Interviewer: The target is a putative pterin-4-alpha-carbinolamine dehydratase from Actinomycetota: MAWHEEGSALVQDYEFGDFAGAIRFVNEVARLAEAKGHHPDILIHGWNKVRLTLSTHTSGTVTDLDRGLAADIDDL

The starting binder is an antibody Fv: VH: EVKLLESGGGLVQPGGSLKLSCAASGFNLKRNPLNWVRQAPGKGLEWIGEISPLEEGTNYTPSLKDKFIISRDNAKNTLYLQMIKVRSEDTALYYCVRDRIIGNQIDSWGQGTLVTVSA VL: QAVVTQESALTTSPGETVTLTCRSSTGTLNNVHDANWVQEKPDHLFTGLIGGSGTRQPGVPARFSGSLIGDKAALTITGAQTEDEAIYFCALWYEGKWVFGGGTKLTVL

A model of the two together, with the target as the first chain:
Amino acid sequence: MAWHEEGSALVQDYEFGDFAGAIRFVNEVARLAEAKGHHPDILIHGWNKVRLTLSTHTSGTVTDLDRGLAADIDDL
Amino acid sequence: EVKLLESGGGLVQPGGSLKLSCAASGFNLKRNPLNWVRQAPGKGLEWIGEISPLEEGTNYTPSLKDKFIISRDNAKNTLYLQMIKVRSEDTALYYCVRDRIIGNQIDSWGQGTLVTVSA
Amino acid sequence: QAVVTQESALTTSPGETVTLTCRSSTGTLNNVHDANWVQEKPDHLFTGLIGGSGTRQPGVPARFSGSLIGDKAALTITGAQTEDEAIYFCALWYEGKWVFGGGTKLTVL
């Protein structure tokens, strides 16, 4: 699955084998977000699913920060 | 290009110690879980353990927990396996293995380093 | 403690379709996410074939595919080749650990 734009955000959905796998992924996303100083909305749902939403609130649009974080996440 | 290169294998006497290395290139060691796997002659694959990218913790196959210590040096981008009080059944090829968190995929294998435990 | 079970050996012929299976003692596999497939060729050459998402790794021929069949993971080789003679391991990531099956020795006559 690729990132897609929903309004002023980049969105990606993920599915894992179990809850522990979803948490493992979320913890790595958090590490990347802290290092970059740019933080997604993170939703864990359905016990093994994660939705990430990347946006830049101050600009109201998708920015290079959003795209940069998305690229880093894709390497996980 | 992701590459994993094991080294440090060789002949060792029972009761000895040996430290194996895995030089990683093409990725940052802290980005992905890294694993040690071994294969004894004529046997299948046995997972020894992993080192976590985030928690810096290690997990081991329970029966092997007291025999091995997994560590890493992030500055050298190198993974280690310390073997303690080796026995003849520890004779095996030892592999460094990377997995990807997205897709839950074992994606890279080293060529292995041979450890032979012989009196 | 999880146990991963595979057929010990299978025989096929060039051009035939063969399916290898992988079962977990810990429960039903819900999607291909749970299983990886690894090939061992002579001189202990290990190559990842299929990731947990069913994705073929780079350089893996299209004849290899991963799927779920009932409560098992399956590796299907559509149109087997003589070079596919190898040992195939299933690996599951379960509770923070990789668990390998005993391997299936595939003979291609």

With each chain numbered sequentially, how does it sit?

Designer: The heavy CDR-H3 loop lies against the target's R24, F25 and E28 helix and reaches its terminal L76. Heavy E50 and D99 form salt bridges with target R24, which light W93 also touches. Nothing here has been made or tested; all structures and binding effects are predictions.

Interviewer: Heavy I102 rests against target Y14, F25, D74 and L76. Is I102->R worth synthesizing for tighter binding?

Designer: No, predicted binding is far worse, and the variant has no reliable pose. A long, charged side chain probably suits this largely hydrophobic patch poorly.

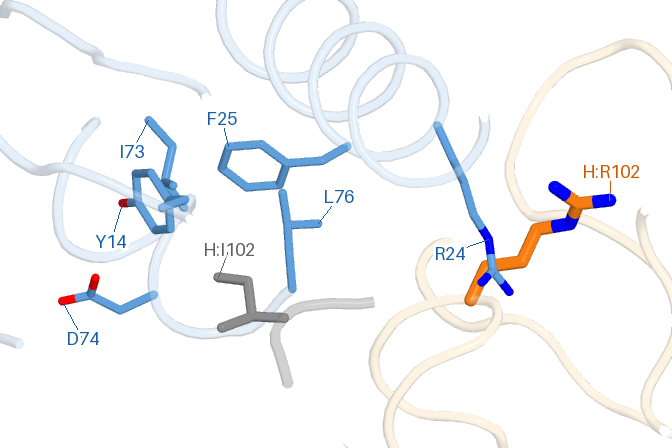
Heavy I102->R near target Y14, F25 and L76, with the old side chain gray, the new one orange and target residues blue. Only one of the repeated predictions is pictured each time, with dashes for its possible hydrogen bonds; some don't hold up in repeat predictions, and the text doesn't count them.

Interviewer: Heavy L54 contacts target E28 and R31, and heavy I101 contacts R24, F25, E28 and L76. Summarise heavy L54->D + I101->V + I102->R.

Designer: Greatly reduced binding is predicted, again with an uncertain pose. The arginine alone could account for that, so we learn little about its companions.

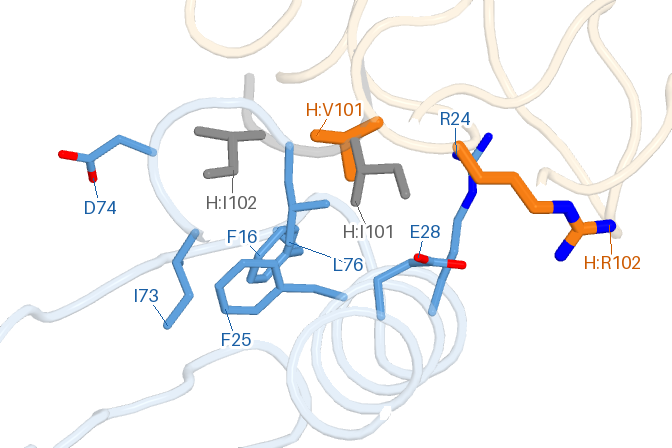
Heavy I101->V and I102->R near target R24, F25 and L76.

Interviewer: Would just heavy I101->V + I102->R, both beside target F25, raise or lower binding?

Designer: Lower it, the prediction says, though less severely. Without a trustworthy pose, contacts cannot explain the milder loss. The starting design remains the parent.

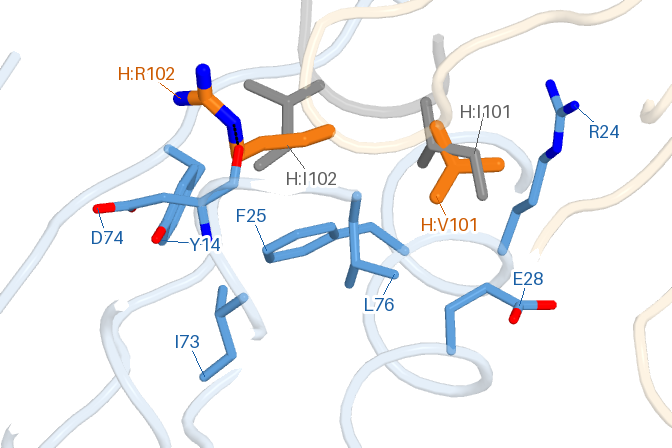
Heavy I101->V and I102->R near target Y14, F25 and E28.

Interviewer: Light S53, in CDR-L2, has no consistent target contact. Tell me whether S53->N affects binding.

Designer: It doesn't appear to in the prediction. Asparagine finds no lasting partner either, which probably explains the indifference.

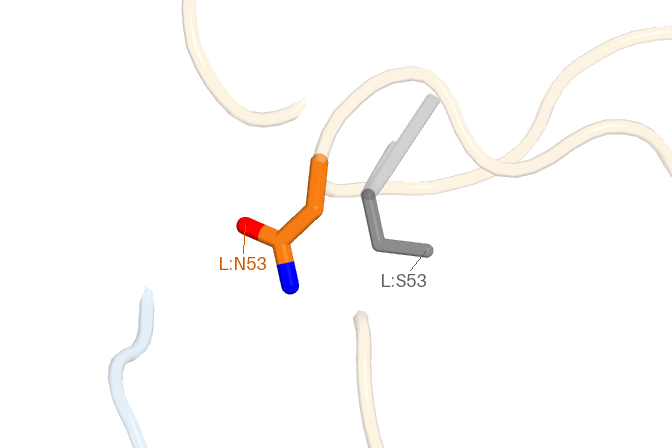
Light S53->N, with no target residue close enough to draw.

Interviewer: Heavy R100 hydrogen-bonds to the backbone of target D74, D75 and L76. Does heavy R100->S + I101->V + I102->M improve or spoil binding?

Designer: It is predicted to spoil it badly, leaving no clear pose. Serine is probably too short for those bonds, but three neighbours change together, so blame cannot be assigned.

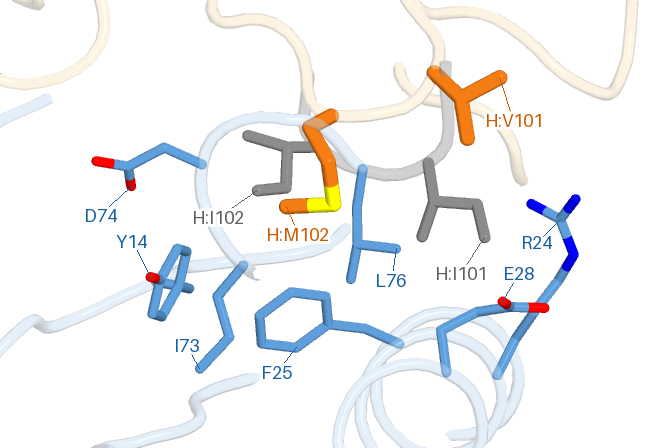
Heavy I101->V and I102->M near target F25, D74 and L76.

Interviewer: Heavy G57 and light N31 lack steady contacts, and heavy N104 grazes target R24. Categorise heavy G57->T + heavy N104->P + light N31->K.

Designer: Affinity-enhancing, as computed, and this becomes the parent. Light K31 forms a salt bridge with target D18, the light E95 backbone bonds to D18 too, and heavy R31 settles against target D75. Heavy T57 still makes no steady contact, and P104 only grazes R24. The new charge pair may help, or proline may stiffen the loop, but neither swap is isolated.

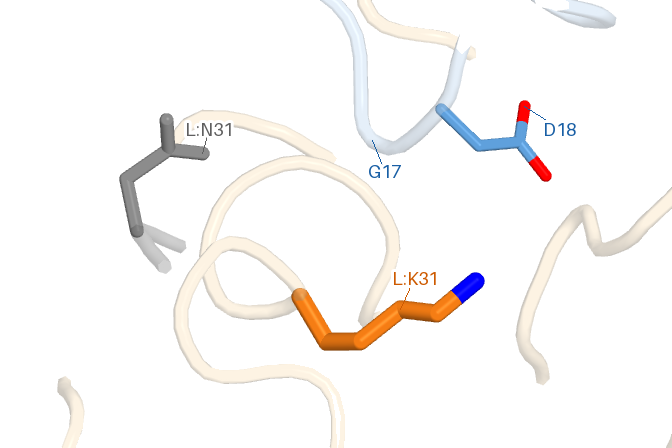
Light N31->K near target G17 and D18.

Interviewer: Heavy R31 now lies against target L32 and pairs with D72 and D75, while heavy P104 skims R24. Is heavy R31->K + P104->A worth making?

Designer: No, it is expected to bind far worse, and its placement is uncertain. Lysine keeps the charge but may span two carboxylates less well than arginine. Losing proline's rigidity could also matter.

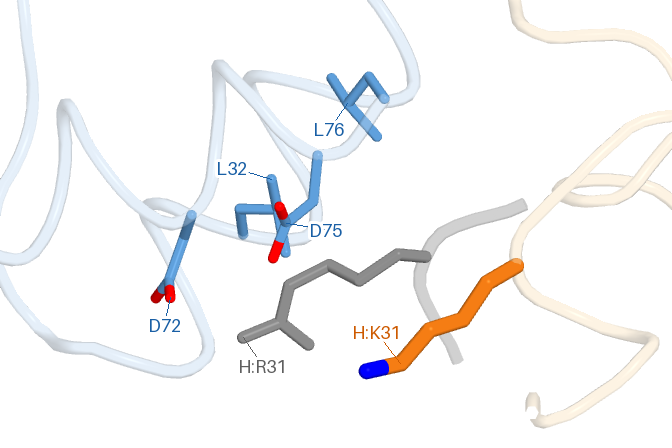
Heavy R31->K near target L32, D72 and D75.

Interviewer: Heavy E56 brushes target R31, heavy R100 holds the target's tail, and light K31 pairs with D18. Summarise heavy E56->Q + heavy R100->V + light K31->L.

Designer: Sharply reduced predicted binding, with no dependable pose. Three charges disappear, and valine and leucine cannot make the old side-chain bonds. Any of these losses may contribute.

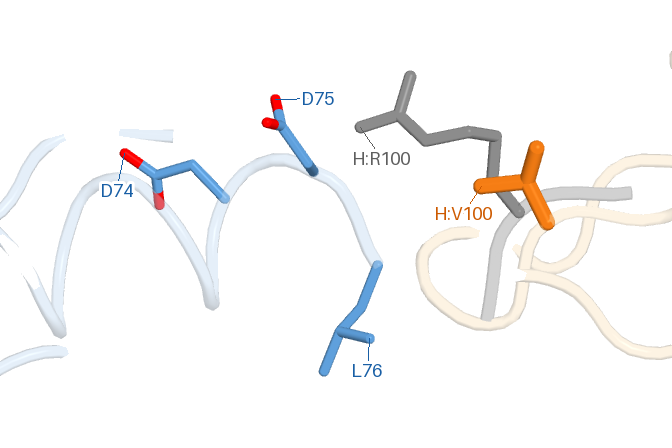
Heavy R100->V near target D74, D75 and L76.

Interviewer: Heavy P53 touches target E28, heavy L54 touches target R31, and light N30 touches W47. Would heavy P53->S + heavy L54->N + light N30->R raise or lower binding?

Designer: Neither; predicted binding stays about level, so we keep the parent. Heavy S53 hydrogen-bonds to E28 and N54 stays against target R31, while light R30 loses W47. Gain and loss may cancel.

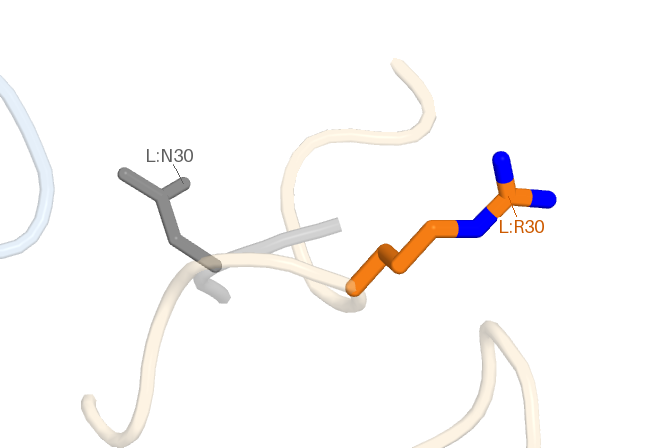
Light N30->R, with no target residue close enough to draw.

Interviewer: Heavy L54 leans on target R31, and heavy I101 on R24, F25, E28 and L76. Does heavy L54->D + I101->V affect binding?

Designer: It seems to: predicted binding improves, making this the parent. Aspartate adds a salt bridge to target R31, and the smaller valine keeps all of isoleucine's partners. The charge pair is a plausible cause, though the swaps come together. Their earlier poor showing probably reflects the accompanying I102->R.

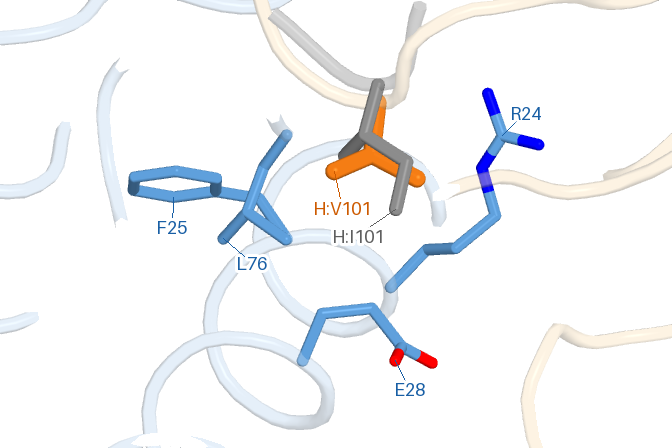
Heavy I101->V near target R24, F25, E28 and L76.

Interviewer: In this parent, light K31 only brushes target E15 to G17, W47 and N48, and light W93 lies against R24. Does light K31->T + W93->L improve or spoil binding?

Designer: The prediction is that it spoils it severely, and no firm pose emerges. Leucine lacks the broad ring that can cover an arginine, although losing lysine may also count.

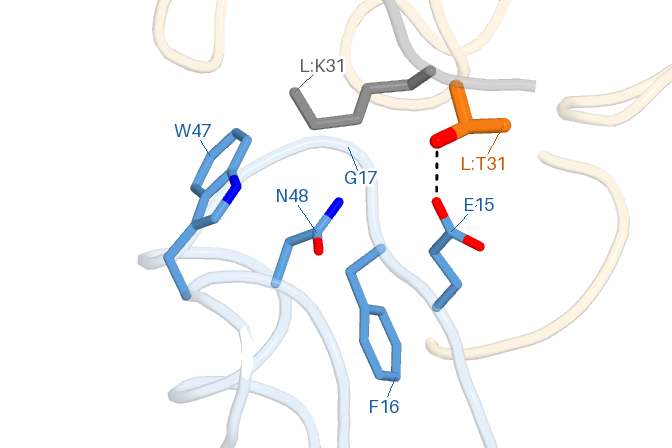
Light K31->T near target E15, F16 and W47.

Interviewer: Heavy G103 makes only glancing contact with target E15 and F16. Categorise G103->D.

Designer: Affinity-reducing, by prediction. Aspartate finds no steady partner. Light V32 gains contact with E15 and F16, and the heavy R100 backbone bonds to R24, but R100 loses its bond to D74. Replacing flexible glycine may reshape the loop.

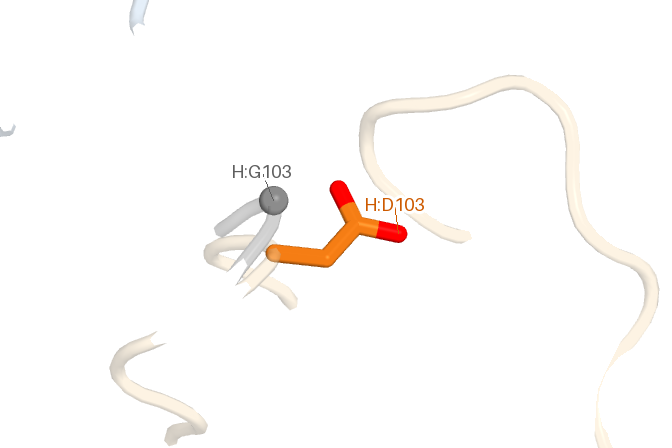
Heavy G103->D, with no target residue close enough to draw.

Interviewer: Heavy R100 bonds to the backbone of target D74 and L76. Is R100->Q worth synthesizing?

Designer: No, modelled binding is far worse. Glutamine loses both bonds and hardly reaches L76, and heavy I102 loses D74. This single swap suggests that arginine's reach and charge matter at the target's acidic end.

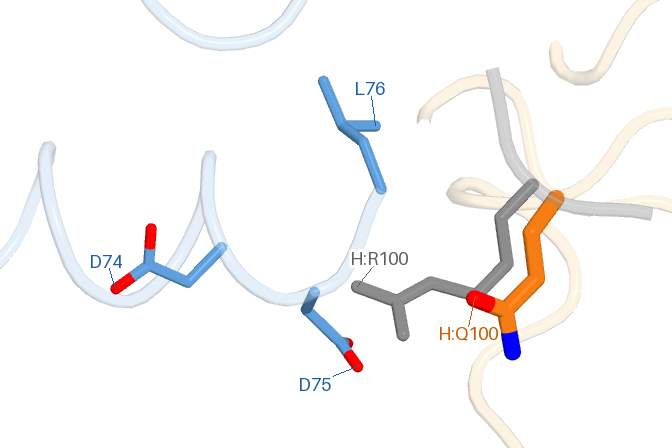
Heavy R100->Q near target D74, D75 and L76.

Interviewer: Heavy P53 meets target E28, heavy D54 pairs with target R31, and light W93 covers R24. Summarise heavy P53->A + heavy D54->T + light W93->S.

Designer: Much weaker binding is expected. Alanine scarcely meets E28, threonine keeps contact without the salt bridge, and serine leaves R24, merely skimming D18. Heavy R31 also loses packing against target L32, D72 and D75. The losses probably accumulate.

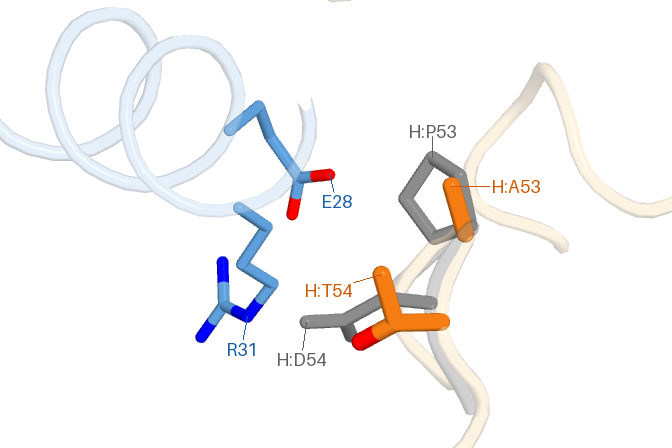
Heavy P53->A and D54->T near target E28 and R31.

Interviewer: Would heavy P53->R alone, at that contact with target E28, raise or lower binding?

Designer: Lower it greatly, as modelled. Arginine touches E28 without forming a salt bridge, and heavy R31 loses target L32. Since serine was tolerated in a combination, bulk or positive charge seems a likelier problem than losing proline.

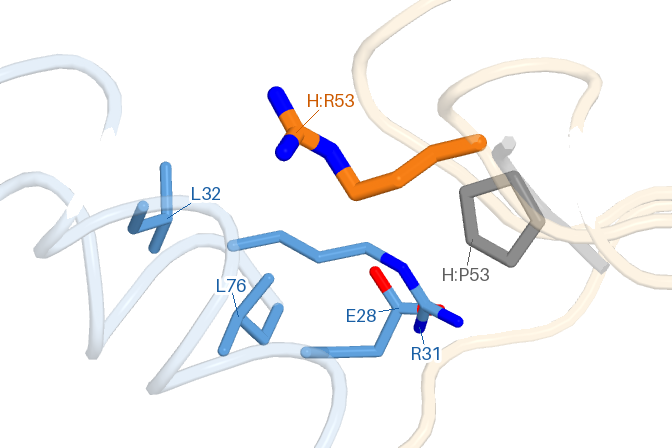
Heavy P53->R near target E28, R31 and L32.

Interviewer: Tell me whether heavy G103->P, at the glycine skirting target E15 and F16, affects binding.

Designer: It seems to: predicted binding weakens greatly. Proline makes no steady contact. Heavy K30 gains a backbone bond to target R31 and heavy I102 reaches F16, but heavy D54 loses its salt bridge, R100 its D74 bond, and V101 its L76 contact. As with aspartate, the loop may need a shape that glycine allows.

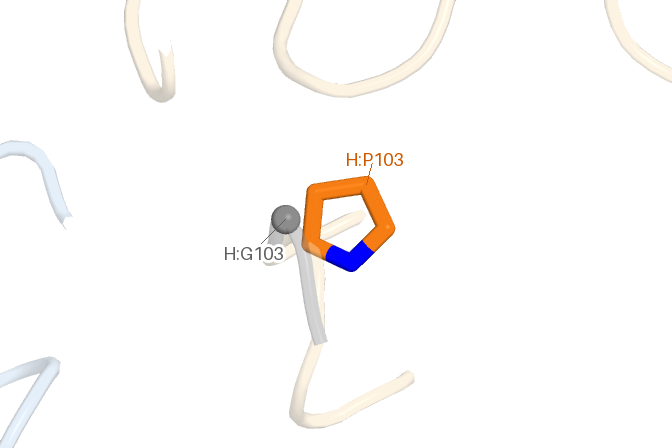
Heavy G103->P, with no target residue close enough to draw.

Interviewer: Heavy D99 forms a salt bridge with target R24. Does D99->E improve or spoil binding?

Designer: It improves predicted binding and becomes the parent. Glutamate keeps the bridge, light W93 gains target A20 and G21, and the heavy K30 backbone bonds to target R31, although heavy D54 loses its bridge. The extra methylene may let the antibody settle more comfortably around R24.

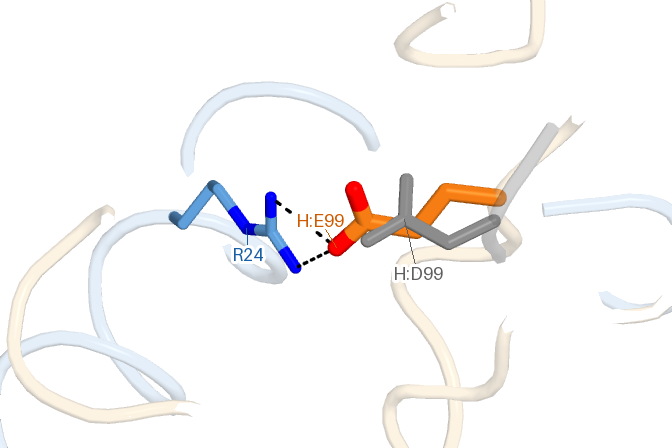
Heavy D99->E beside target R24.

Interviewer: Heavy R31 touches target L32 and L76 and pairs with D72 and D75. Light N30 touches W47, and light E95 grazes D18 and A20. Categorise heavy R31->Q + light N30->K + light E95->G.

Designer: Affinity-reducing in the prediction. Glutamine keeps L32 and L76 but forfeits both salt bridges. Light K30 loses W47 and light H33 loses F16, while the light G95 backbone bonds to D18. The missing bridges are a likely, though unisolated, cause.

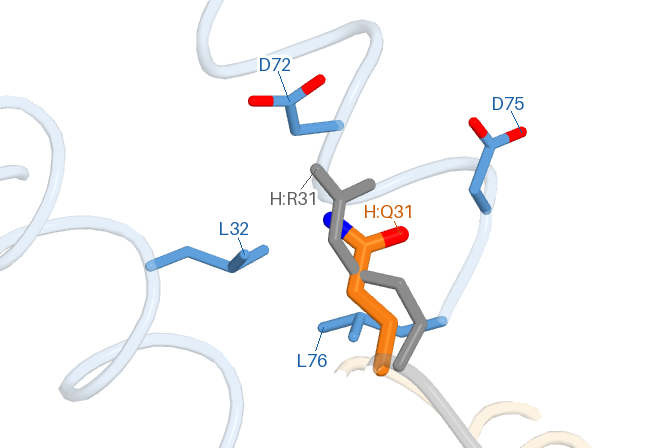
Heavy R31->Q near target L32, D72 and D75.

Interviewer: Which design is best overall?

Designer: The one carrying heavy L54->D + G57->T + D99->E + I101->V + N104->P and light N31->K. It is predicted to bind far better than the start, with a confidently modelled interface: VH: EVKLLESGGGLVQPGGSLKLSCAASGFNLKRNPLNWVRQAPGKGLEWIGEISPDEETTNYTPSLKDKFIISRDNAKNTLYLQMIKVRSEDTALYYCVRERVIGPQIDSWGQGTLVTVSA VL: QAVVTQESALTTSPGETVTLTCRSSTGTLNKVHDANWVQEKPDHLFTGLIGGSGTRQPGVPARFSGSLIGDKAALTITGAQTEDEAIYFCALWYEGKWVFGGGTKLTVL

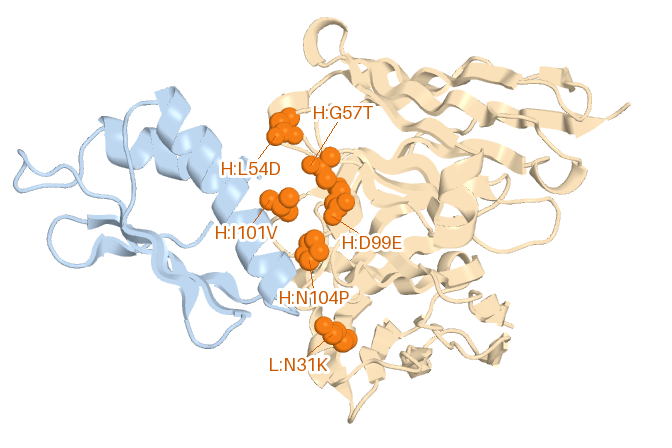
The final complex, with the target pale blue, the binder pale orange and side chains that differ from the start as orange spheres.

Interviewer: What does this target want from a binder?

Designer: The predictions favor surrounding target R24 with acids at heavy 50 and 99, preferably glutamate at 99, and a broad aromatic at light 93. They favor arginines at heavy 100 and 31, the first bonding to the target's terminal backbone, the second pairing with D72 and D75. Between these, branched hydrophobic residues at heavy 101 and 102 cover target F25 and L76. Light N30, H33 and D34 extend the interface to W47 and the E15 to G17 stretch.

Heavy 53 seems best kept compact, and heavy 103 as glycine. Heavy D54 and light K31 arrive in improved variants, but their salt bridges do not persist, so those look less essential. The predictions argue against arginine at heavy 53 or 102 and against shortening or neutralising heavy R100, and, less cleanly, against replacing heavy R31 or light W93.